Designing a minibinder against an archaeal core-binding domain protein

A leucine on a short loop between two helices is the landmark of this binding site, with a cysteine beside it and a mixture of charged, polar and hydrophobic side chains on the helices nearby. The target is a core-binding (CB) domain-containing protein from Euryarchaeota, possibly a single domain of it, and the binder is a helical miniprotein of 91 residues.

Target sequence: MIKIIDQFLQELKVNGTEEKTITDYSKFLKNINRLKALEKWEKTDVNKYILEKHNECLTETVKIYKVRLKRFFTWAGKSELVNHLNT

Starting binder: SNLSPAEVAKLLKQLKEDDEEIAEYGDVSGDMLANDLAILVKDPNLIGRTFEVLRDFAKFRGTKDPKEKKKIVKEMEKKTLSIIREYKKSQ

This is the structural model for those sequences.
């Protein structure tokens, strides 16, 4: 669980991702993992999360969260959870 | 009083640093607030109200009492959502 987040963050570091961006992903993933363990997320969980964010945030901010979800789940081999998200 | 661009940038960075702490007191996180306020602060009709939220956050950082911290976060949420609604109407 937290191990999968650490693995993803290490991938970002190896690829030269800026430290600020890595910190943003770390905090984001840890926060949403508290809603439901990331390994157990399904497409419906992604859709529910994004719909809720549209009510709480500007569209530009929701786009940031879509990008973060797409990058993580694509890396995790679960692109089917996120490939419908328009960014 | 107006915040300088440097003060705004510092407070937005600090919102992201305090992301999880803010999320403990309300339904928003520091990351959500930072991302929205960075956009809202550029609107000349909303900048004054946006500065109010950033000053509330500065007060949050200087406050130790958890009950008062929660009150500040809920005020920031309410003000920010109101500003967002007005911004969306103007688009």
């Amino acid at each position: 669980m937290i191990k999968i987040i650490d693995q993803f963050l290490q991938e970002l570091k190896v690829n030269g991702t800026e430290e600020k961006t890595i910190t943003d992903y770390s905090k984001f993933l840890k926060n949403i993992n508290r809603l439901k363990a990331l390994e157990k997320w399904e497409k419906t969980d992604v859709n529910k999360y994004i719909l809720e964010k549209h009510n709480e945030c500007l569209t530009e901010t929701v786009k940031i969260y879509k990008v973060r979800l797409k990058r993580f789940f694509t890396w995790a081999g679960k692109s089917e959870l996120v490939n419908h998200l328009n960014t | 009083s107006n915040l300088s661009p440097a003060e705004v940038a510092k407070l937005l960075k600090q919102l992201k640093e305090d992301d999880e702490e803010i999320a403990e007191y309300g339904d928003v996180s520091g990351d959500m607030l930072a991302n929205d306020l960075a956009i809202l602060v550029k609107d000349p009709n909303l900048i004054g109200r946006t500065f109010e939220v950033l000053r509330d956050f500065a007060k949050f950082r200087g406050t130790k009492d958890p009950k008062e911290k929660k009150k500040i976060v809920k005020e920031m949420e309410k003000k920010t959502l109101s500003i967002i609604r007005e911004y969306k109407k103007s688009q």

All structures here are computed, and each outcome is judged from the modelled interface, not measured.

At the start, the target's loop leucine, L58, is surrounded by D36, I39 and L40 from the binder's second helix and by I84 and Y87 from its fourth. The second helix also lies against target T61, I64, Y65 and R68, while the first reaches target D24, K27 and N31. Each variant is built on the best design so far, called the current lead, and compared with it.

The variant assessed first is D36→N, and its predicted binding is stronger than that of the starting design. Both side chains hydrogen-bond to target T61 and to the backbone of L58, but asparagine rests against target C57 and T61, where aspartate rests against C57 and L58. Binder K88 gains a hydrogen bond to the C57 backbone, while binder M32 loses contact with target Y65. A neutral amide is probably cheaper to bury here than a charged carboxylate. N36 is carried forward.

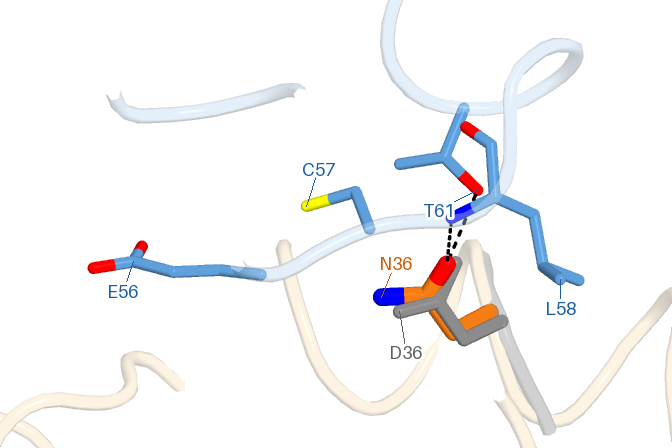
D36→N near target E56, C57, L58 and T61, with the old side chain in gray, the new one in orange and target residues in blue. Each close-up shows one of several predicted models, with close polar atoms joined by dashes; the discussion ignores those that don't recur across predictions.

With N35→L applied in the second helix, predicted binding is enhanced. Leucine keeps the asparagine's contacts with target T61 and I64 and also reaches Y65. Elsewhere, binder L81 settles against target E56, and the backbones of binder K16 and E17 lose their hydrogen bonds to target K27. The gain plausibly comes from covering a largely nonpolar patch with a nonpolar side chain. L35 joins the current lead.

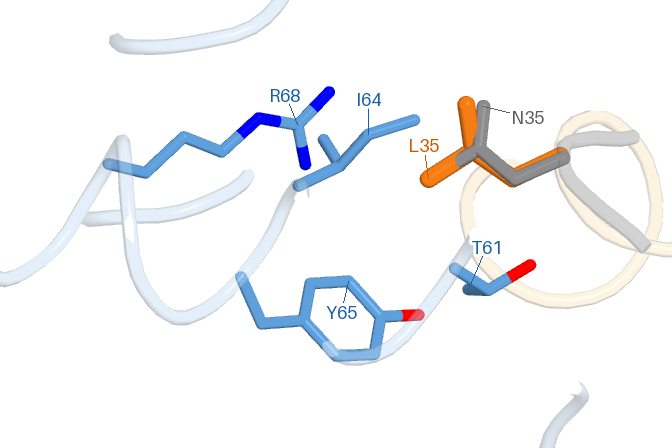
N35→L beside target T61, I64, Y65 and R68.

Modelled binding strength for the K16→E variant seems lower than for the current lead. This first-helix lysine forms a salt bridge with target D24, although it also sits near the positive R68. Glutamate pairs with target K20 instead and restores a backbone hydrogen bond to K27, but it puts a negative charge beside D24. That repulsion may outweigh the new contacts, and K16 stays.

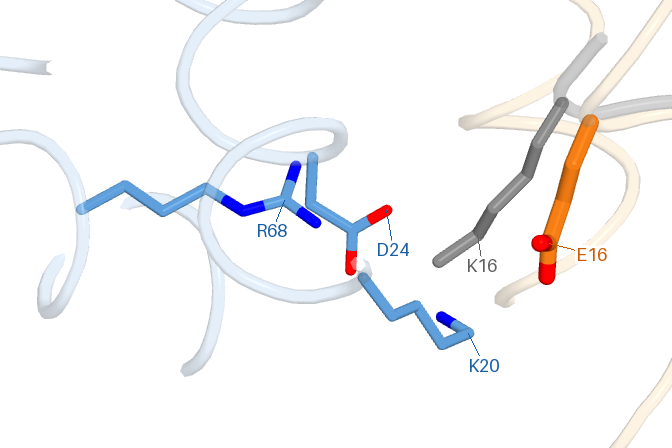
K16→E with target K20, D24 and R68.

Next comes N36→M, whose predicted binding is far weaker than that of the current lead. No reliable bound arrangement emerges, so there are no new contacts to inspect. Methionine lacks the amide that links asparagine to target T61 and the L58 backbone, a likely reason for the loss. N36 is retained.

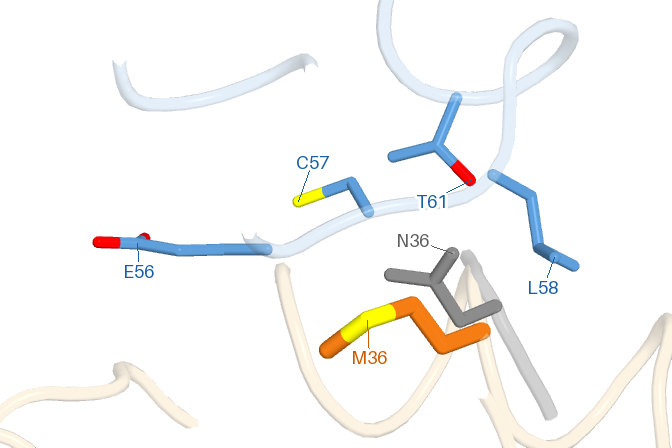
N36→M beside target E56, C57, L58 and T61.

With N36→Q applied, binding is expected to be greatly reduced. Glutamine offers the same amide one carbon farther out, yet the binder again cannot be placed with confidence. This suggests that the hydrogen bonds at the target's loop depend on reach as well as chemistry. The current lead is unchanged.

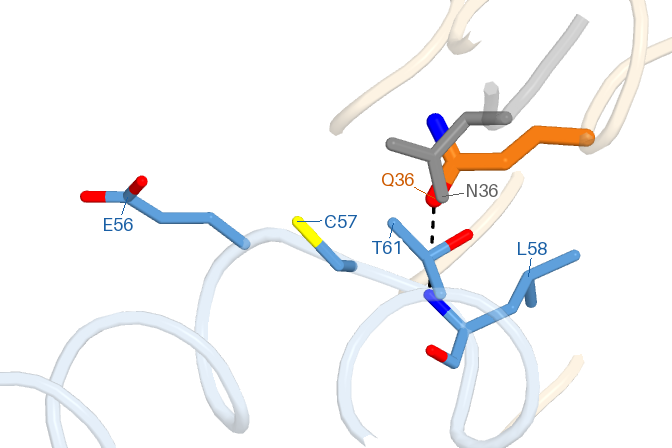
N36→Q beside target E56, C57, L58 and T61.

Computed binding strength for the S29→I variant seems far lower than for the current lead. The serine lies in a binder loop and only grazes target N31, and the variant has no dependable docked position, so contacts do not explain the result. A bulky, branched residue might distort the loop. S29 stays.

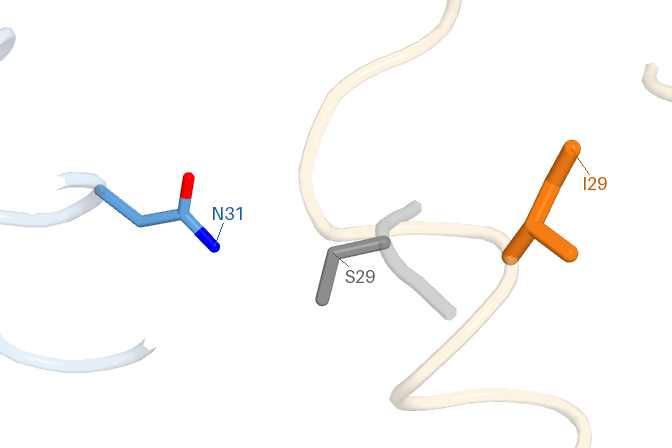
S29→I near target N31, with the variant laid onto the earlier design's pose.

For M32→E, in the second helix, predicted binding is stronger than that of the current lead. Methionine lies against target E56 and C57. Glutamate keeps the C57 contact, forms a salt bridge with target K53, and both touches and hydrogen-bonds to Y65. Binder K16 also regains its backbone hydrogen bond to target K27, while no longer packing against D24. The new polar partners apparently repay the cost of approaching the negative E56, and E32 is carried forward.

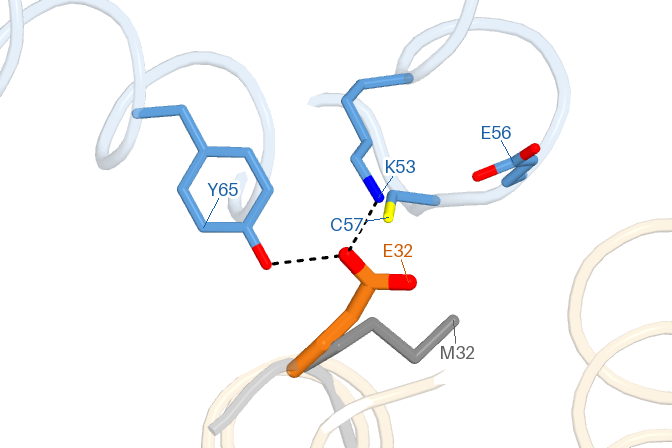
M32→E among target K53, E56, C57 and Y65.

With E32→D applied, modelled binding is sharply reduced. Aspartate preserves the salt bridge to target K53 and the hydrogen bond to Y65, but no longer packs against that tyrosine. Binder D19 also loses its packing against target K27, and binder D31 is no longer close to target D24. The shorter side chain may shift the binder, though these modest changes do not fully explain so large a drop. E32 stays.

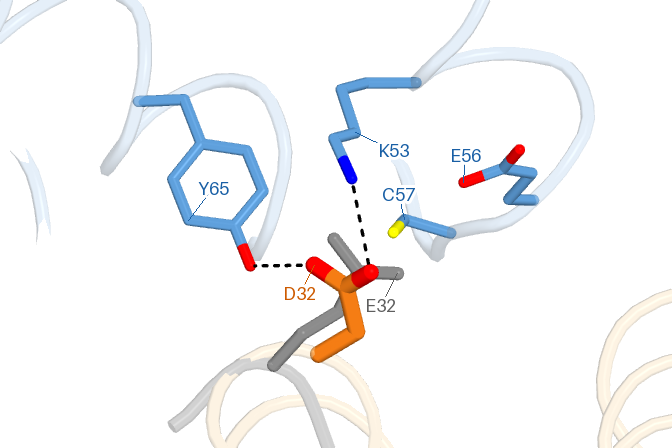
E32→D among target K53, E56, C57 and Y65.

Predicted binding strength for the A38→G + L46→T variant seems higher than for the current lead. Binder position 38 is in the second helix and position 46 is in a loop, and neither touches the target consistently before or after the change. The contacts therefore offer no explanation, and neither substitution can be credited alone. Both enter the current lead.

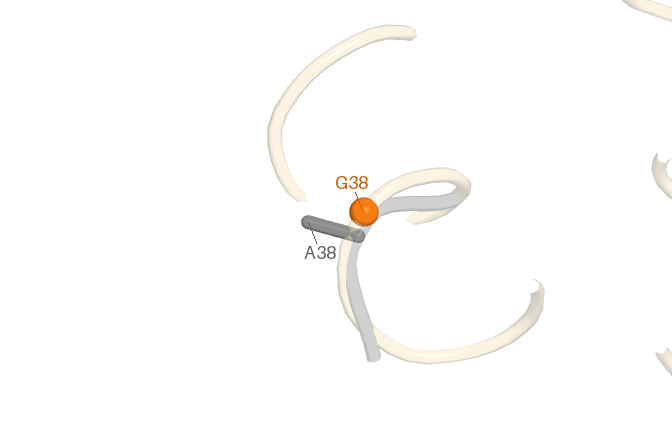
A38→G, with no target residue close enough to be drawn.

The next variant is L35→F, and its computed binding is far weaker than that of the current lead. Phenylalanine still meets target T61 and I64 but loses Y65. In the first helix, binder K16 loses its salt bridge to target D24, and binder D19 its hydrogen bond to target N31. The larger ring may fit the patch poorly and displace other parts of the interface. L35 is kept.

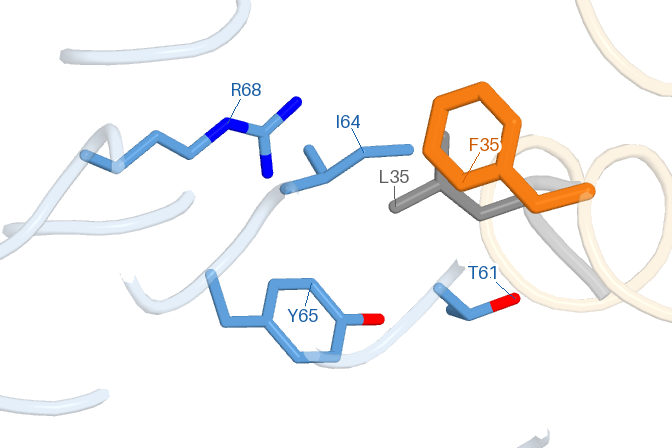
L35→F beside target T61, I64, Y65 and R68.

With K16→D + E32→K applied, binding is predicted to be greatly reduced. Binder D16 forms salt bridges with target K20 and K27 but faces the like charge of D24. Binder K32 pairs with target E56 but sits near the positive K53 and gives up Y65 entirely. Either reversal could contribute to the loss, and together they show that new salt bridges need not make up for old ones. Neither is kept.

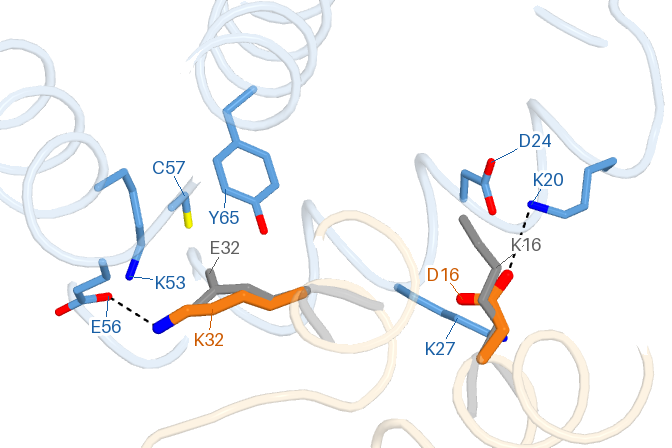
K16→D + E32→K with target K20, D24, K27, K53, E56, C57 and Y65.

Modelled binding strength for the L35→Q variant seems far lower than for the current lead. Glutamine touches target T61 but loses leucine's contacts with I64 and Y65. As with the starting asparagine, a polar amide appears to be a poorer cover for this hydrophobic surface. L35 remains.

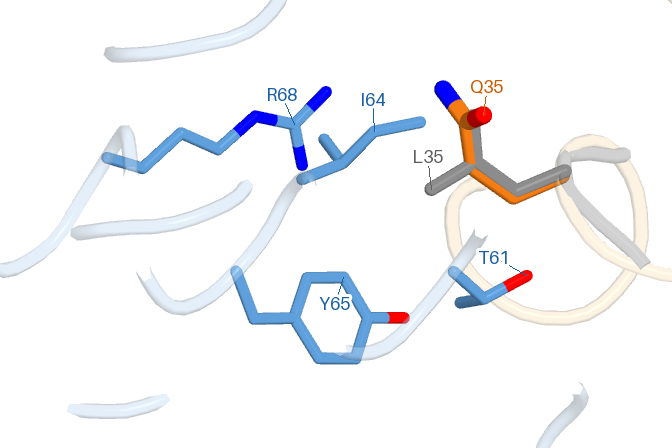
L35→Q beside target T61, I64, Y65 and R68.

For the second-helix pair L35→I + L40→E, predicted binding is far weaker than that of the current lead. The complex is too uncertain for its contacts to be read. Isoleucine branches closer to the backbone and may fit target T61, I64 and Y65 less well, while glutamate puts a charge where binder L40 lies against target L58. Their effects cannot be separated, and both are dropped.

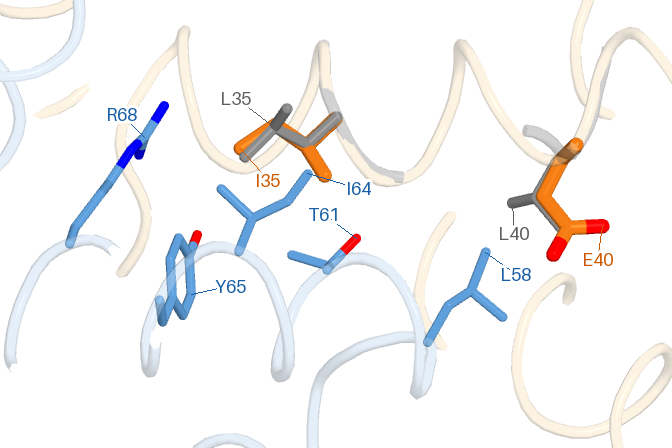
L35→I + L40→E laid onto the earlier design's pose, with target L58, T61, I64, Y65 and R68.

With I39→V applied in the second helix, binding is expected to be roughly maintained. Valine touches target L58 and E60 just as isoleucine does, so the extra carbon seems to contribute little. With no clear gain, the current lead keeps I39.

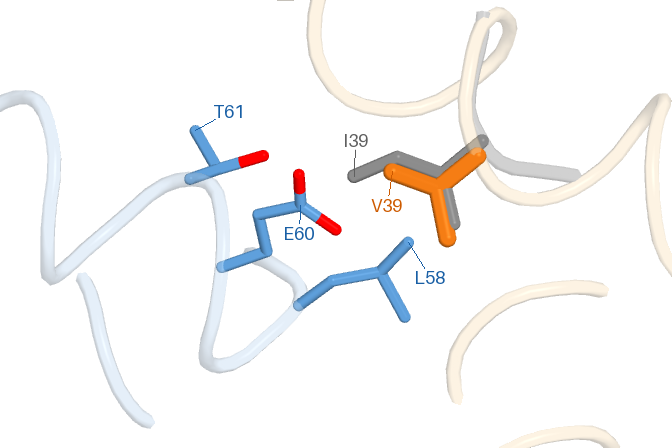
I39→V near target L58, E60 and T61.

Computed binding strength for the I39→W variant seems about level with the current lead. The much larger tryptophan rests against the same target residues, L58 and E60. Tolerance of both valine and tryptophan suggests that this position has room to spare, with little reward for filling it. I39 again stays.

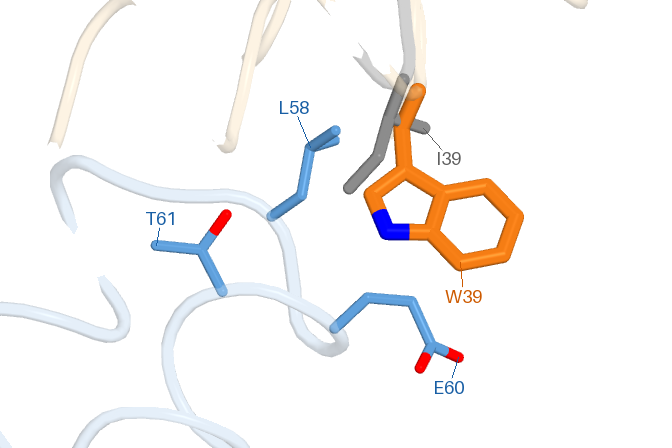
I39→W near target L58, E60 and T61.

The variant assessed here is D31→I, and its predicted binding is far weaker than that of the current lead. This second-helix aspartate forms a salt bridge with target R68, despite lying near the negative D24. The variant yields no trustworthy complex, but isoleucine cannot pair with arginine, and that loss probably outweighs any relief from repulsion. D31 is retained.

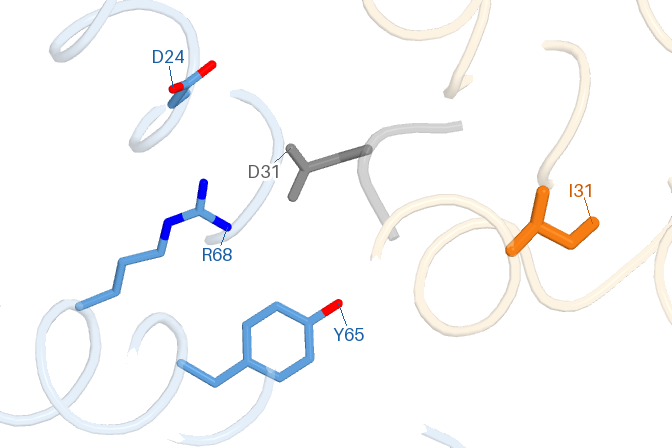
D31→I laid onto the earlier design's pose, with target D24, Y65 and R68.

With N36→L applied, modelled binding is greatly reduced, and the binder's placement becomes uncertain. Leucine is close to asparagine in size and shape, but its side chain cannot hydrogen-bond to target T61 or the L58 backbone. Filling the space is apparently not enough, and N36 stays.

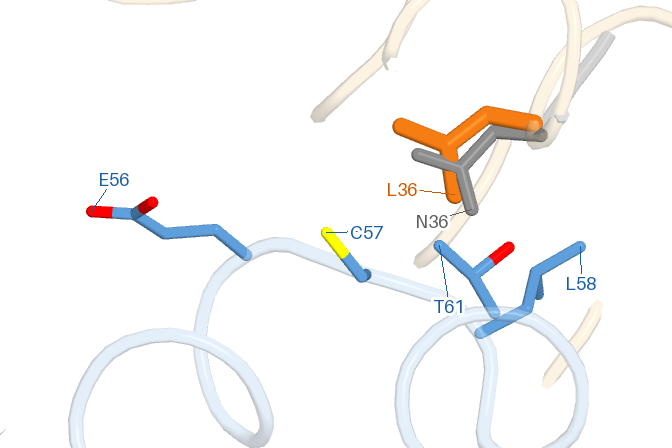
N36→L laid onto the earlier design's pose, with target E56, C57, L58 and T61.

Predicted binding strength for the N36→F variant seems far lower than for the current lead. No convincing bound structure is found. Phenylalanine would remove the asparagine's hydrogen bonds and could also crowd the target's loop at C57 and L58. The substitution is not kept.

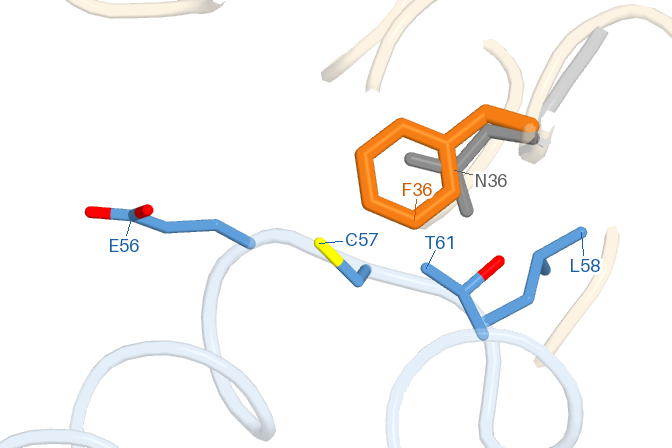
N36→F laid onto the earlier design's pose, with target E56, C57, L58 and T61.

The best design overall carries M32→E + N35→L + D36→N + A38→G + L46→T. Its interface is modelled with confidence, and it is predicted to bind far more strongly than the starting design.

Final binder: SNLSPAEVAKLLKQLKEDDEEIAEYGDVSGDELALNLGILVKDPNTIGRTFEVLRDFAKFRGTKDPKEKKKIVKEMEKKTLSIIREYKKSQ

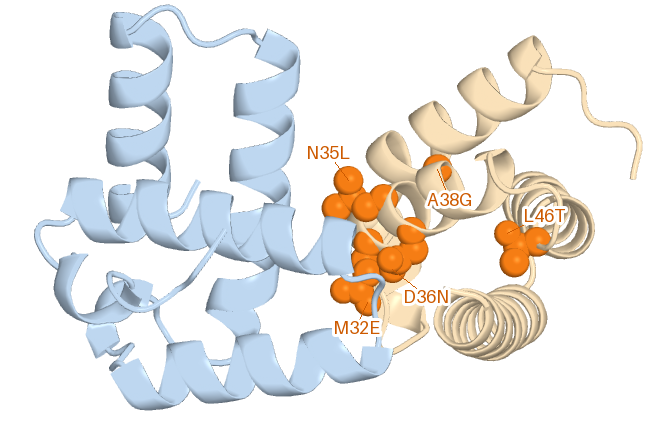
The whole final complex, with the target in pale blue, the binder in pale orange and side chains that differ from the start as orange spheres.

The predictions favor a binder whose second helix matches this target in both chemistry and size. At binder position 36 they favor asparagine, a short, neutral hydrogen-bonding partner for target T61 and the L58 backbone. At 35 they favor leucine, which spans target T61, I64 and Y65. At 32 they favor glutamate, which pairs with target K53 while lying against Y65, and at 31 an aspartate facing target R68. On the first helix, lysine at 16 suits target D24 better than glutamate does.

Around target L58, the favored design keeps a hydrophobic rim of binder I39, L40, I84 and Y87, with binder K88 hydrogen-bonding to the target backbone nearby. Of these, only position 39 is varied alone, and it accepts smaller and larger nonpolar residues. Binder G38 and T46 are favored as a pair, for reasons the contacts do not reveal.

The predictions argue against longer or nonpolar side chains at binder position 36, an aromatic ring or an amide at 35, a shortened acid at 32, and isoleucine at 31 or in the loop at 29. They also discourage reversing the charges at 16 and 32 together, since each sits near both acidic and basic target residues, where a new salt bridge comes with a new repulsion.